Designing a minibinder against an Odoribacteraceae iron-molybdenum cofactor biosynthesis domain

The target is a dinitrogenase iron-molybdenum cofactor biosynthesis domain-containing protein from Odoribacteraceae. Its site is a mostly helical surface mixing aromatic, polar and charged side chains.

Target sequence: MKAALFFEDNQLCHLGENIGEKAIKVSTITTEDDKVVSIKNSEVKNRNMNYFIQWLVDCGIKMIYVSGIDEKVKRFFEQMKIIVNVKNQSDKTLLLAEITSQK

The starting binder, 87 residues long: GLSDAELDELLFQAGPEFLRIFSAVLNRHRRAGEAKIEDILAEVEPVIRRKVRRGATGLSPEEAERVFEAFFRGNANDMREYFDDNN

This is the structural model for those sequences.
Amino acid sequence: MKAALFFEDNQLCHLGENIGEKAIKVSTITTEDDKVVSIKNSEVKNRNMNYFIQWLVDCGIKMIYVSGIDEKVKRFFEQMKIIVNVKNQSDKTLLLAEITSQK
Amino acid sequence: GLSDAELDELLFQAGPEFLRIFSAVLNRHRRAGEAKIEDILAEVEPVIRRKVRRGATGLSPEEAERVFEAFFRGNANDMREYFDDNN
């Protein structure tokens, strides 16, 4: 299973319709058998929503973690069968533990 | 005719459908080893045109085509940018 964490300045970020006006750091977490087997870090800047969602789909991302998301953007992600997890904390260790507890 | 709200909903629902069809065509062309963006878009275009026209039942054929062209051009340009960066 693959999940993506979206960070600005080491905090989970809010996703609006204008994605990456400031650079967004994306951590892609791959899990197998409840263990992290890969972490890939990327950066996204100045991309429209279609570009970004196509990129996530191409990577096989099934869920994302953000601090917030505009409702219109959330509906688009959900229509693409990408689960949106909104969290009020940005501790990577806690987030990784949550991701590995997903089935 | 479609109300403004009905048109907005039509276009909103068409976005994910465009990406699903584009992804499927893209992956098929990649597996064949000959992924070229204009060939991919040419294959996607008639499928999306048909879906937009079906959803635009209250528009004249001319109006439906204008809606399709505006929608498709914007999404195709987004995918050209994606393709240039990732292929």
């Amino acid at each position: 299973m693959k999940a993506a964490l979206f960070f600005e300045d080491n905090q989970l970020c809010h996703l609006g319709e204008n994605i990456g006006e400031k650079a967004i750091k994306v951590s892609t977490i791959t899990t197998e058998d409840d263990k992290v087997v890969s972490i890939k870090n990327s950066e996204v800047k100045n991309r429209n929503m279609n570009y970004f969602i196509q990129w996530l789909v191409d990577c096989g991302i099934k869920m994302i973690y953000v601090s917030g998301i505009d409702e219109k953007v959330k509906r688009f992600f959900e229509q693409m069968k990408i689960i949106v997890n909104v969290k009020n904390q940005s501790d990577k260790t806690l987030l990784l533990a949550e991701i590995t507890s997903q089935k | 005719g479609l109300s403004d709200a009905e048109l907005d909903e039509l276009l909103f629902q068409a976005g994910p459908e465009f990406l699903r069809i584009f992804s499927a065509v893209l992956n098929r062309h990649r597996r064949a080893g000959e992924a070229k963006i204009e060939d991919i878009l040419a294959e996607v275009e008639p499928v999306i045109r048909r879906k937009v026209r079906r959803g635009a039942t209250g528009l004249s054929p001319e109006e439906a085509e204008r809606v399709f062209e505006a929608f498709f051009r914007g999404n195709a340009n987004d995918m050209r940018e994606y393709f240039d960066d990732n292929n």

The structures are computed, and every verdict on binding is a prediction from a modeled interface rather than a measurement. Binder helix 1 covers target I53, F76 and M80 and their neighbors, while helix 3 lies along target R47, N48, Y51 and W55. Both reach target N50, Q54 and D58. Each round builds on the best design so far and is compared with it, and mutations carry forward only when they improve on it.

Round 1 is P16Y/D78Q, and with these in the sequence, predicted affinity is lower. Binder P16 rests against target F76, Q79 and M80, while binder D78 hydrogen-bonds to target N48 and N50. Tyrosine may crowd the first patch, or the longer, neutral glutamine may suit the asparagines less, but the variant has no reliable pose to check.

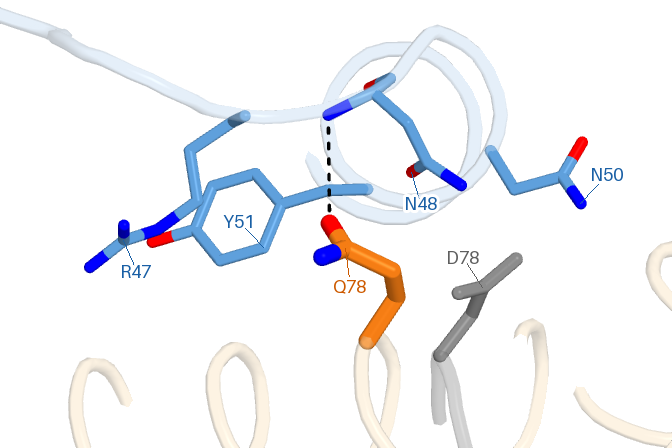
D78Q beside target R47, N48, N50 and Y51, with the old side chain gray, the new one orange and target residues blue. Throughout, dashed lines are the polar contacts of just the one model drawn; a bond that most other predictions lack is treated as absent in the text.

In round 2, introducing Q13M/R30E is predicted to lower binding sharply. On helix 1, Q13 hydrogen-bonds to target Q79 and R30 forms a salt bridge with target D58. The variant's placement is uncertain, but methionine lacks the amide for that bond, and glutamate would bring two negative charges together. Either could account for the drop.

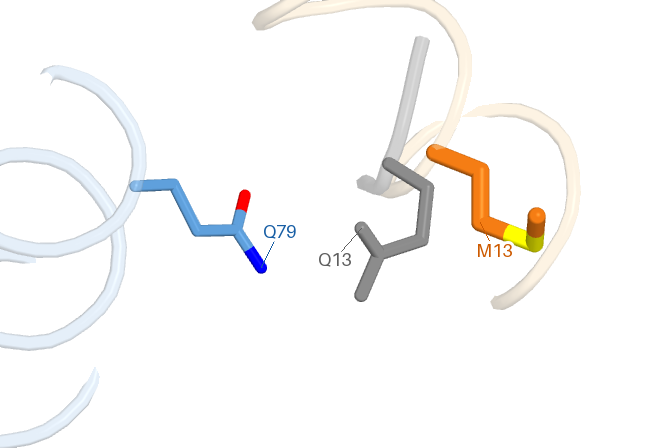
Q13M near target Q79, with the variant laid onto the earlier design's pose.

The round 3 binder, bearing E9F, is expected to stick worse than the best design so far. E9 on helix 1 only grazes target R75, and the phenylalanine version cannot be placed with confidence. An acid near an arginine can attract it without a tight contact, so losing the charge is a plausible cause.

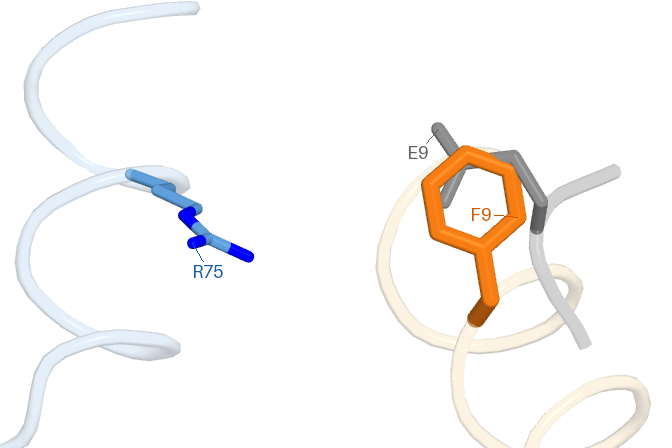
E9F and target R75.

In round 4, the M79H mutation severely compromises predicted affinity. M79 on helix 3 lies against target N50 and Q54. Although both are polar, they seem better served by a flexible nonpolar chain than by a rigid polar ring. No dependable model of the histidine complex confirms that.

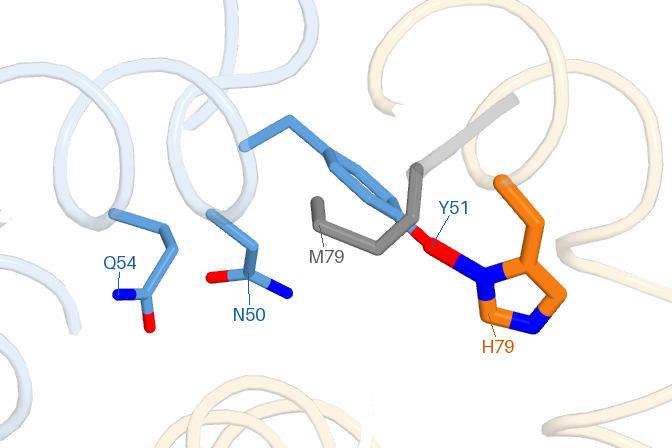
M79H with target N50, Y51 and Q54.

Once R20F/Y82M is in the sequence in round 5, computed affinity is far lower. Binder R20 hydrogen-bonds to the backbone of target Q79 and leans on M80. Binder Y82 nestles among target Y51, Q54, W55 and D58, hydrogen-bonding to the last. Neither new side chain can donate those bonds, which may be why no clear binding mode emerges.

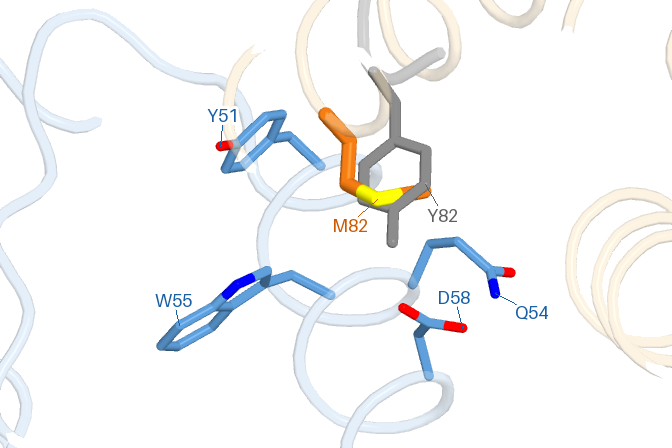
Y82M with target Y51, Q54, W55 and D58.

Introducing D85L in round 6 is expected to lower binding. D85 on helix 3 makes a salt bridge with target R47 and both touches and hydrogen-bonds to target Y51. Leucine's contacts are unresolved. It could in principle cover the ring, but it cannot replace the carboxylate's polar interactions.

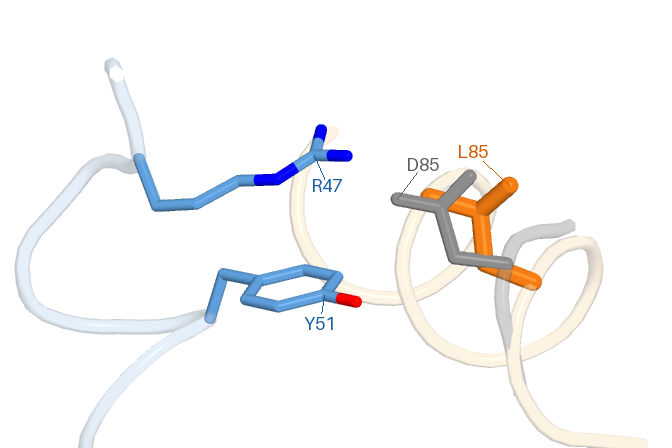
D85L beside target R47 and Y51.

The binder bearing F12W/F22L, in round 7, is predicted to stick far worse than the best design so far. On helix 1, F12 sits against target K72, R75 and F76, and F22 against target Q54. Tryptophan may be too bulky, or leucine may cover too little. With paired mutations and no trustworthy pose, the two explanations cannot be separated.

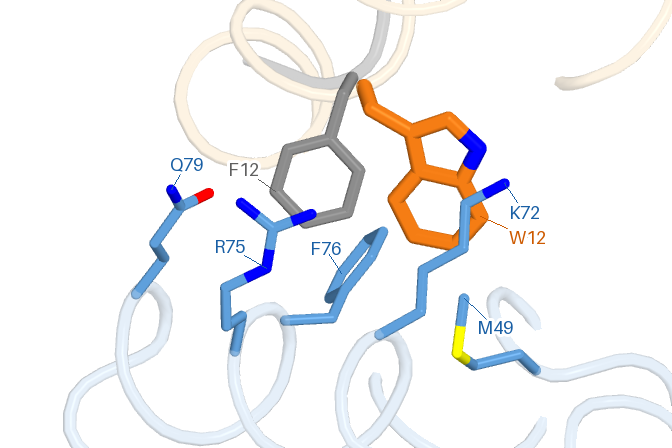
F12W near target K72, R75, F76 and Q79, with the variant overlaid on the earlier design's pose.

In round 8, the N75S mutation greatly boosts predicted affinity. N75 on helix 3 hydrogen-bonds to target N50, whereas the shorter serine hardly reaches it, so the contacts alone do not explain the gain. Binder L19, D78 and M79 also meet N50, and a smaller neighbor may let them settle more comfortably. N75S carries forward.

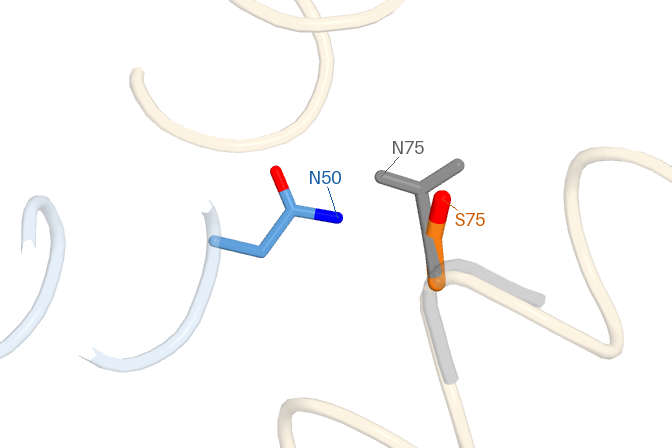
N75S and target N50.

With M79L added in round 9, predicted affinity is far lower than with N75S alone. Methionine's fit against target N50 and Q54 gives way to an ill-defined complex. Leucine is also hydrophobic but branched, so together with the histidine result, this suggests that the position depends on methionine's slender shape and reach.

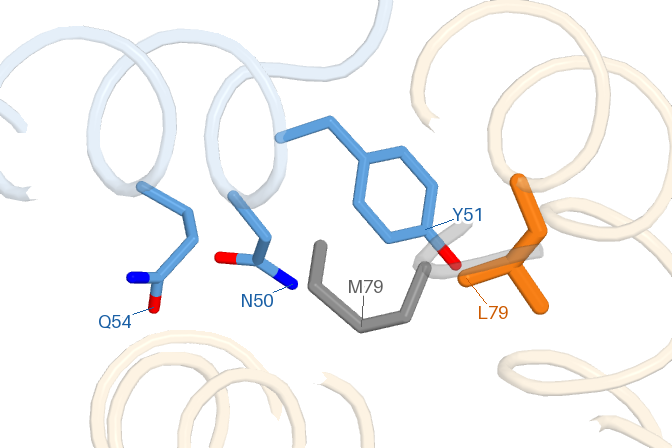
M79L with target N50, Y51 and Q54.

Round 10 introduces F12I/L19A, which is computed to lower binding steeply. Binder F12 loses the ring that meets target K72, R75 and F76, and binder L19 loses most of the side chain that spans target N50, I53, F76 and M80. The new arrangement is uncertain, but the pair probably leaves the hydrophobic patch underfilled.

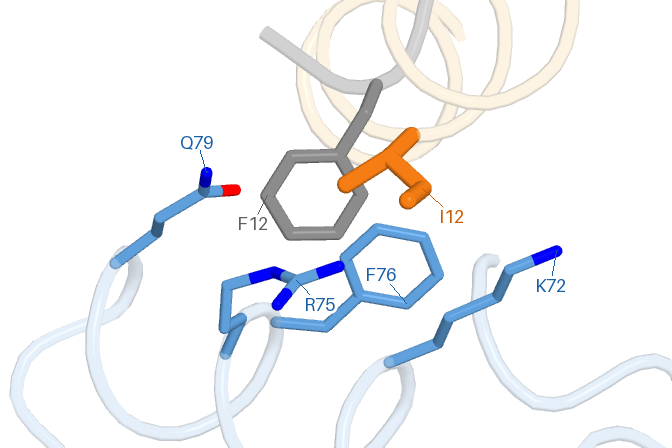
F12I with target K72, R75, F76 and Q79.

In round 11, the binder bearing F12W/E81I is expected to hold the target far more weakly than the best design so far. E81 on helix 3 pairs with the charge of target R47 and touches Y51, and isoleucine cannot keep that salt bridge. Tryptophan may also fit poorly by target F76, though it again arrives with another mutation and without a reliable pose.

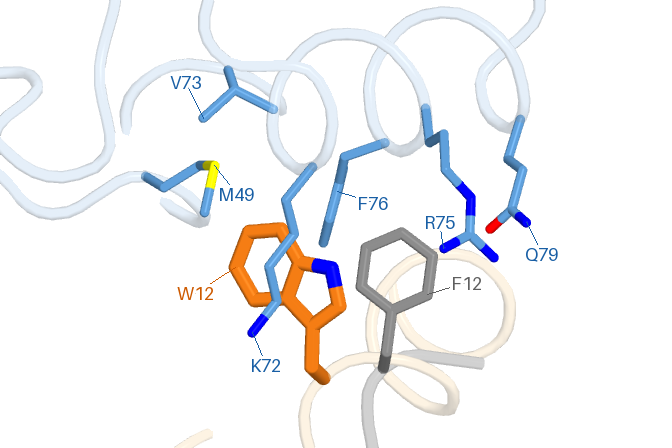
F12W near target K72, V73, R75 and F76, with the variant superimposed on the earlier design's pose.

Once N27Y/Y82L is in place in round 12, modeled affinity is far lower. Binder N27 only brushes target D58, while binder Y82 bonds to that acid and contacts target Y51, Q54 and W55. The variant has no settled position. Losing the ring and hydroxyl at 82 is a likely cost, though added bulk at 27 could contribute.

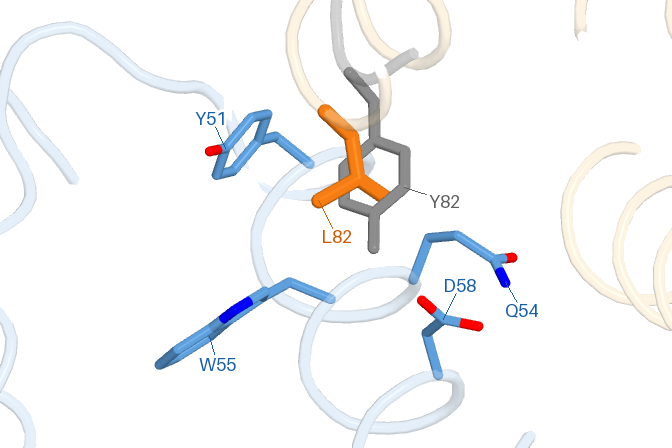
Y82L with target Y51, Q54, W55 and D58.

Introducing R30K in round 13 is predicted to lower binding. The salt bridge from binder R30 to target D58 disappears, and lysine makes no lasting contact in its place. Since the charge is the same, arginine's longer reach and broad guanidinium group are probably what matter.

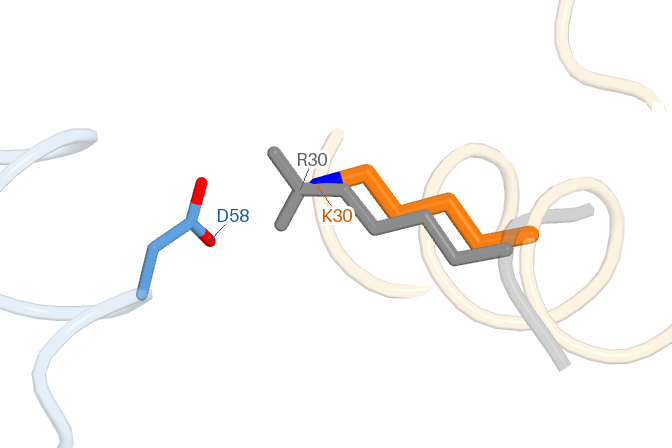
R30K and target D58.

The round 14 binder, bearing R20Y/Y82M, is computed to stick far worse than the best design so far. The mutations remove the side chains that hydrogen-bond to the target's Q79 backbone and to D58, and no convincing pose remains. A hydroxyl on the ring at binder position 20 does not rescue the combination seen in round 5, but neither round isolates Y82M.

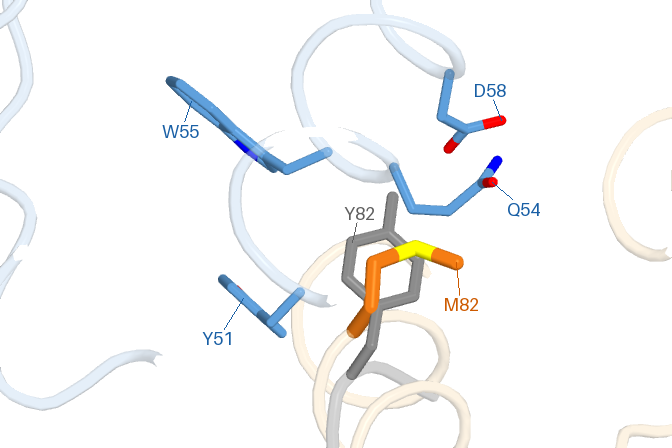
Y82M beside target Y51, Q54, W55 and D58.

In round 15, the P16V/E17D mutations boost predicted affinity. Binder V16 keeps proline's contacts with target F76 and Q79 but drops M80, and binder F12 gains a contact with Q79. Position 17 has no persistent target contact before or after. Valine restores a backbone NH to the helix while staying much smaller than round 1's tyrosine, which may help, though the credit cannot be divided. Both mutations join N75S.

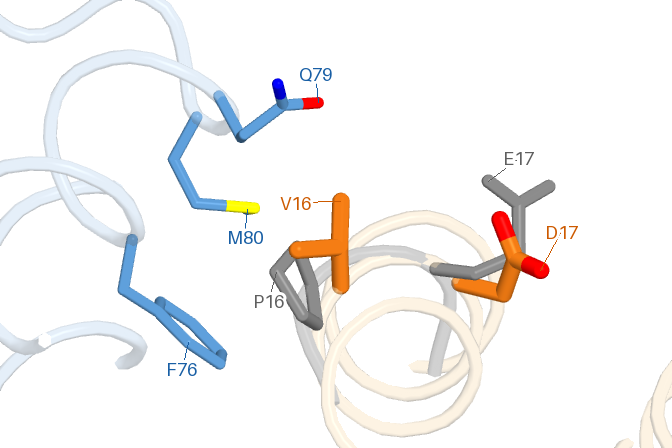
P16V/E17D with target F76, Q79 and M80.

With L19F/F22M in the sequence in round 16, expected affinity is lower. Binder F19 retains leucine's partners and adds target Q54, but M22 only skims Q54, where F22 had rested against it. Over on helix 3, D78 stops packing against target N48, and E81 against target Y51. Redistributing bulk on helix 1 may therefore disturb how the other helix sits.

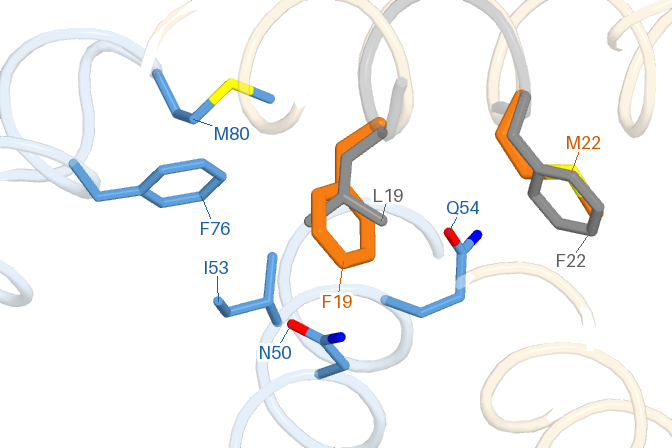
L19F/F22M with target N50, I53, Q54, F76 and M80.

Introducing G74S/D84R in round 17 is predicted to raise binding. Neither helix 3 position holds a steady contact with the target before or after, so the contacts offer no explanation. Replacing glycine might stabilize the helix, and reversing a charge might improve the electrostatics, but these are guesses. Both mutations are kept.

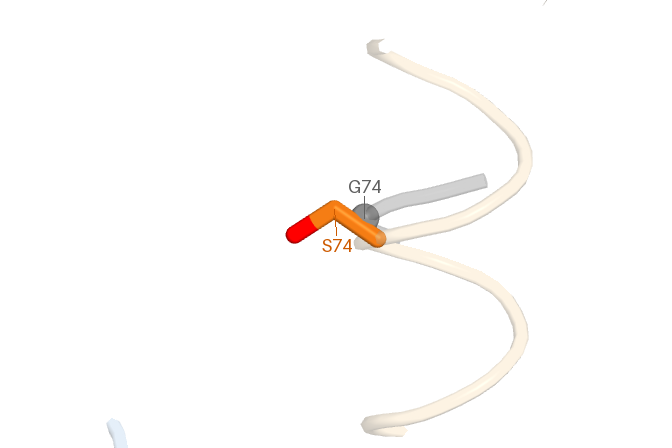
G74S, with no target residue close enough to be drawn.

The best design overall carries P16V/E17D/G74S/N75S/D84R. It is predicted to bind far better than the start, and its interface is modeled with confidence, including a salt bridge from binder E9 to target R75.

Final sequence: GLSDAELDELLFQAGVDFLRIFSAVLNRHRRAGEAKIEDILAEVEPVIRRKVRRGATGLSPEEAERVFEAFFRSSANDMREYFRDNN

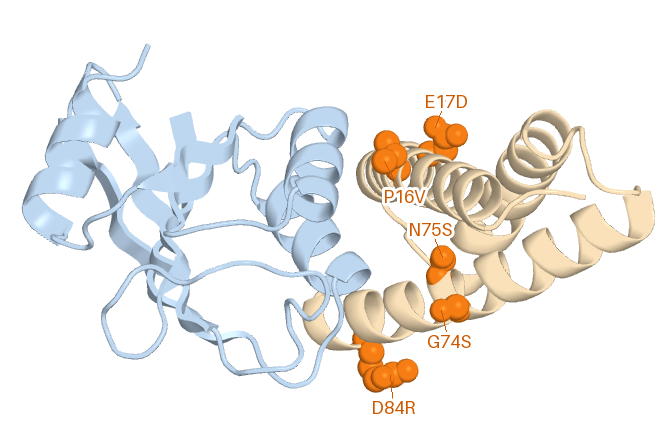
The whole final complex, with the target pale blue, the binder pale orange and side chains that differ from the start as orange spheres.

On binder helix 1, the predictions favor a closely sized hydrophobic face: F12 and a compact V16 against target F76, L19 over target I53 and M80, and F22 against target Q54. Polar residues frame it, with Q13 and R20 bonding to target Q79, S23 to target Q54, an acid at 9 facing target R75, and arginine rather than lysine at 30 reaching target D58.

On helix 3, they favor a small serine at 75 and methionine at 79 near target N50, D78 for the target's asparagines, and tyrosine at 82 among target Y51, W55 and D58. The acids at 81 and 85 pair with target R47, and N86 bonds to target Y51. Evidence is firmest at binder positions 9, 30, 75, 79 and 85, where single mutations isolate the effect. The predictions argue against removing those charge pairs, resizing F12, L19, F22 or Y82, and assuming that a similar side chain can stand in for M79 or R30.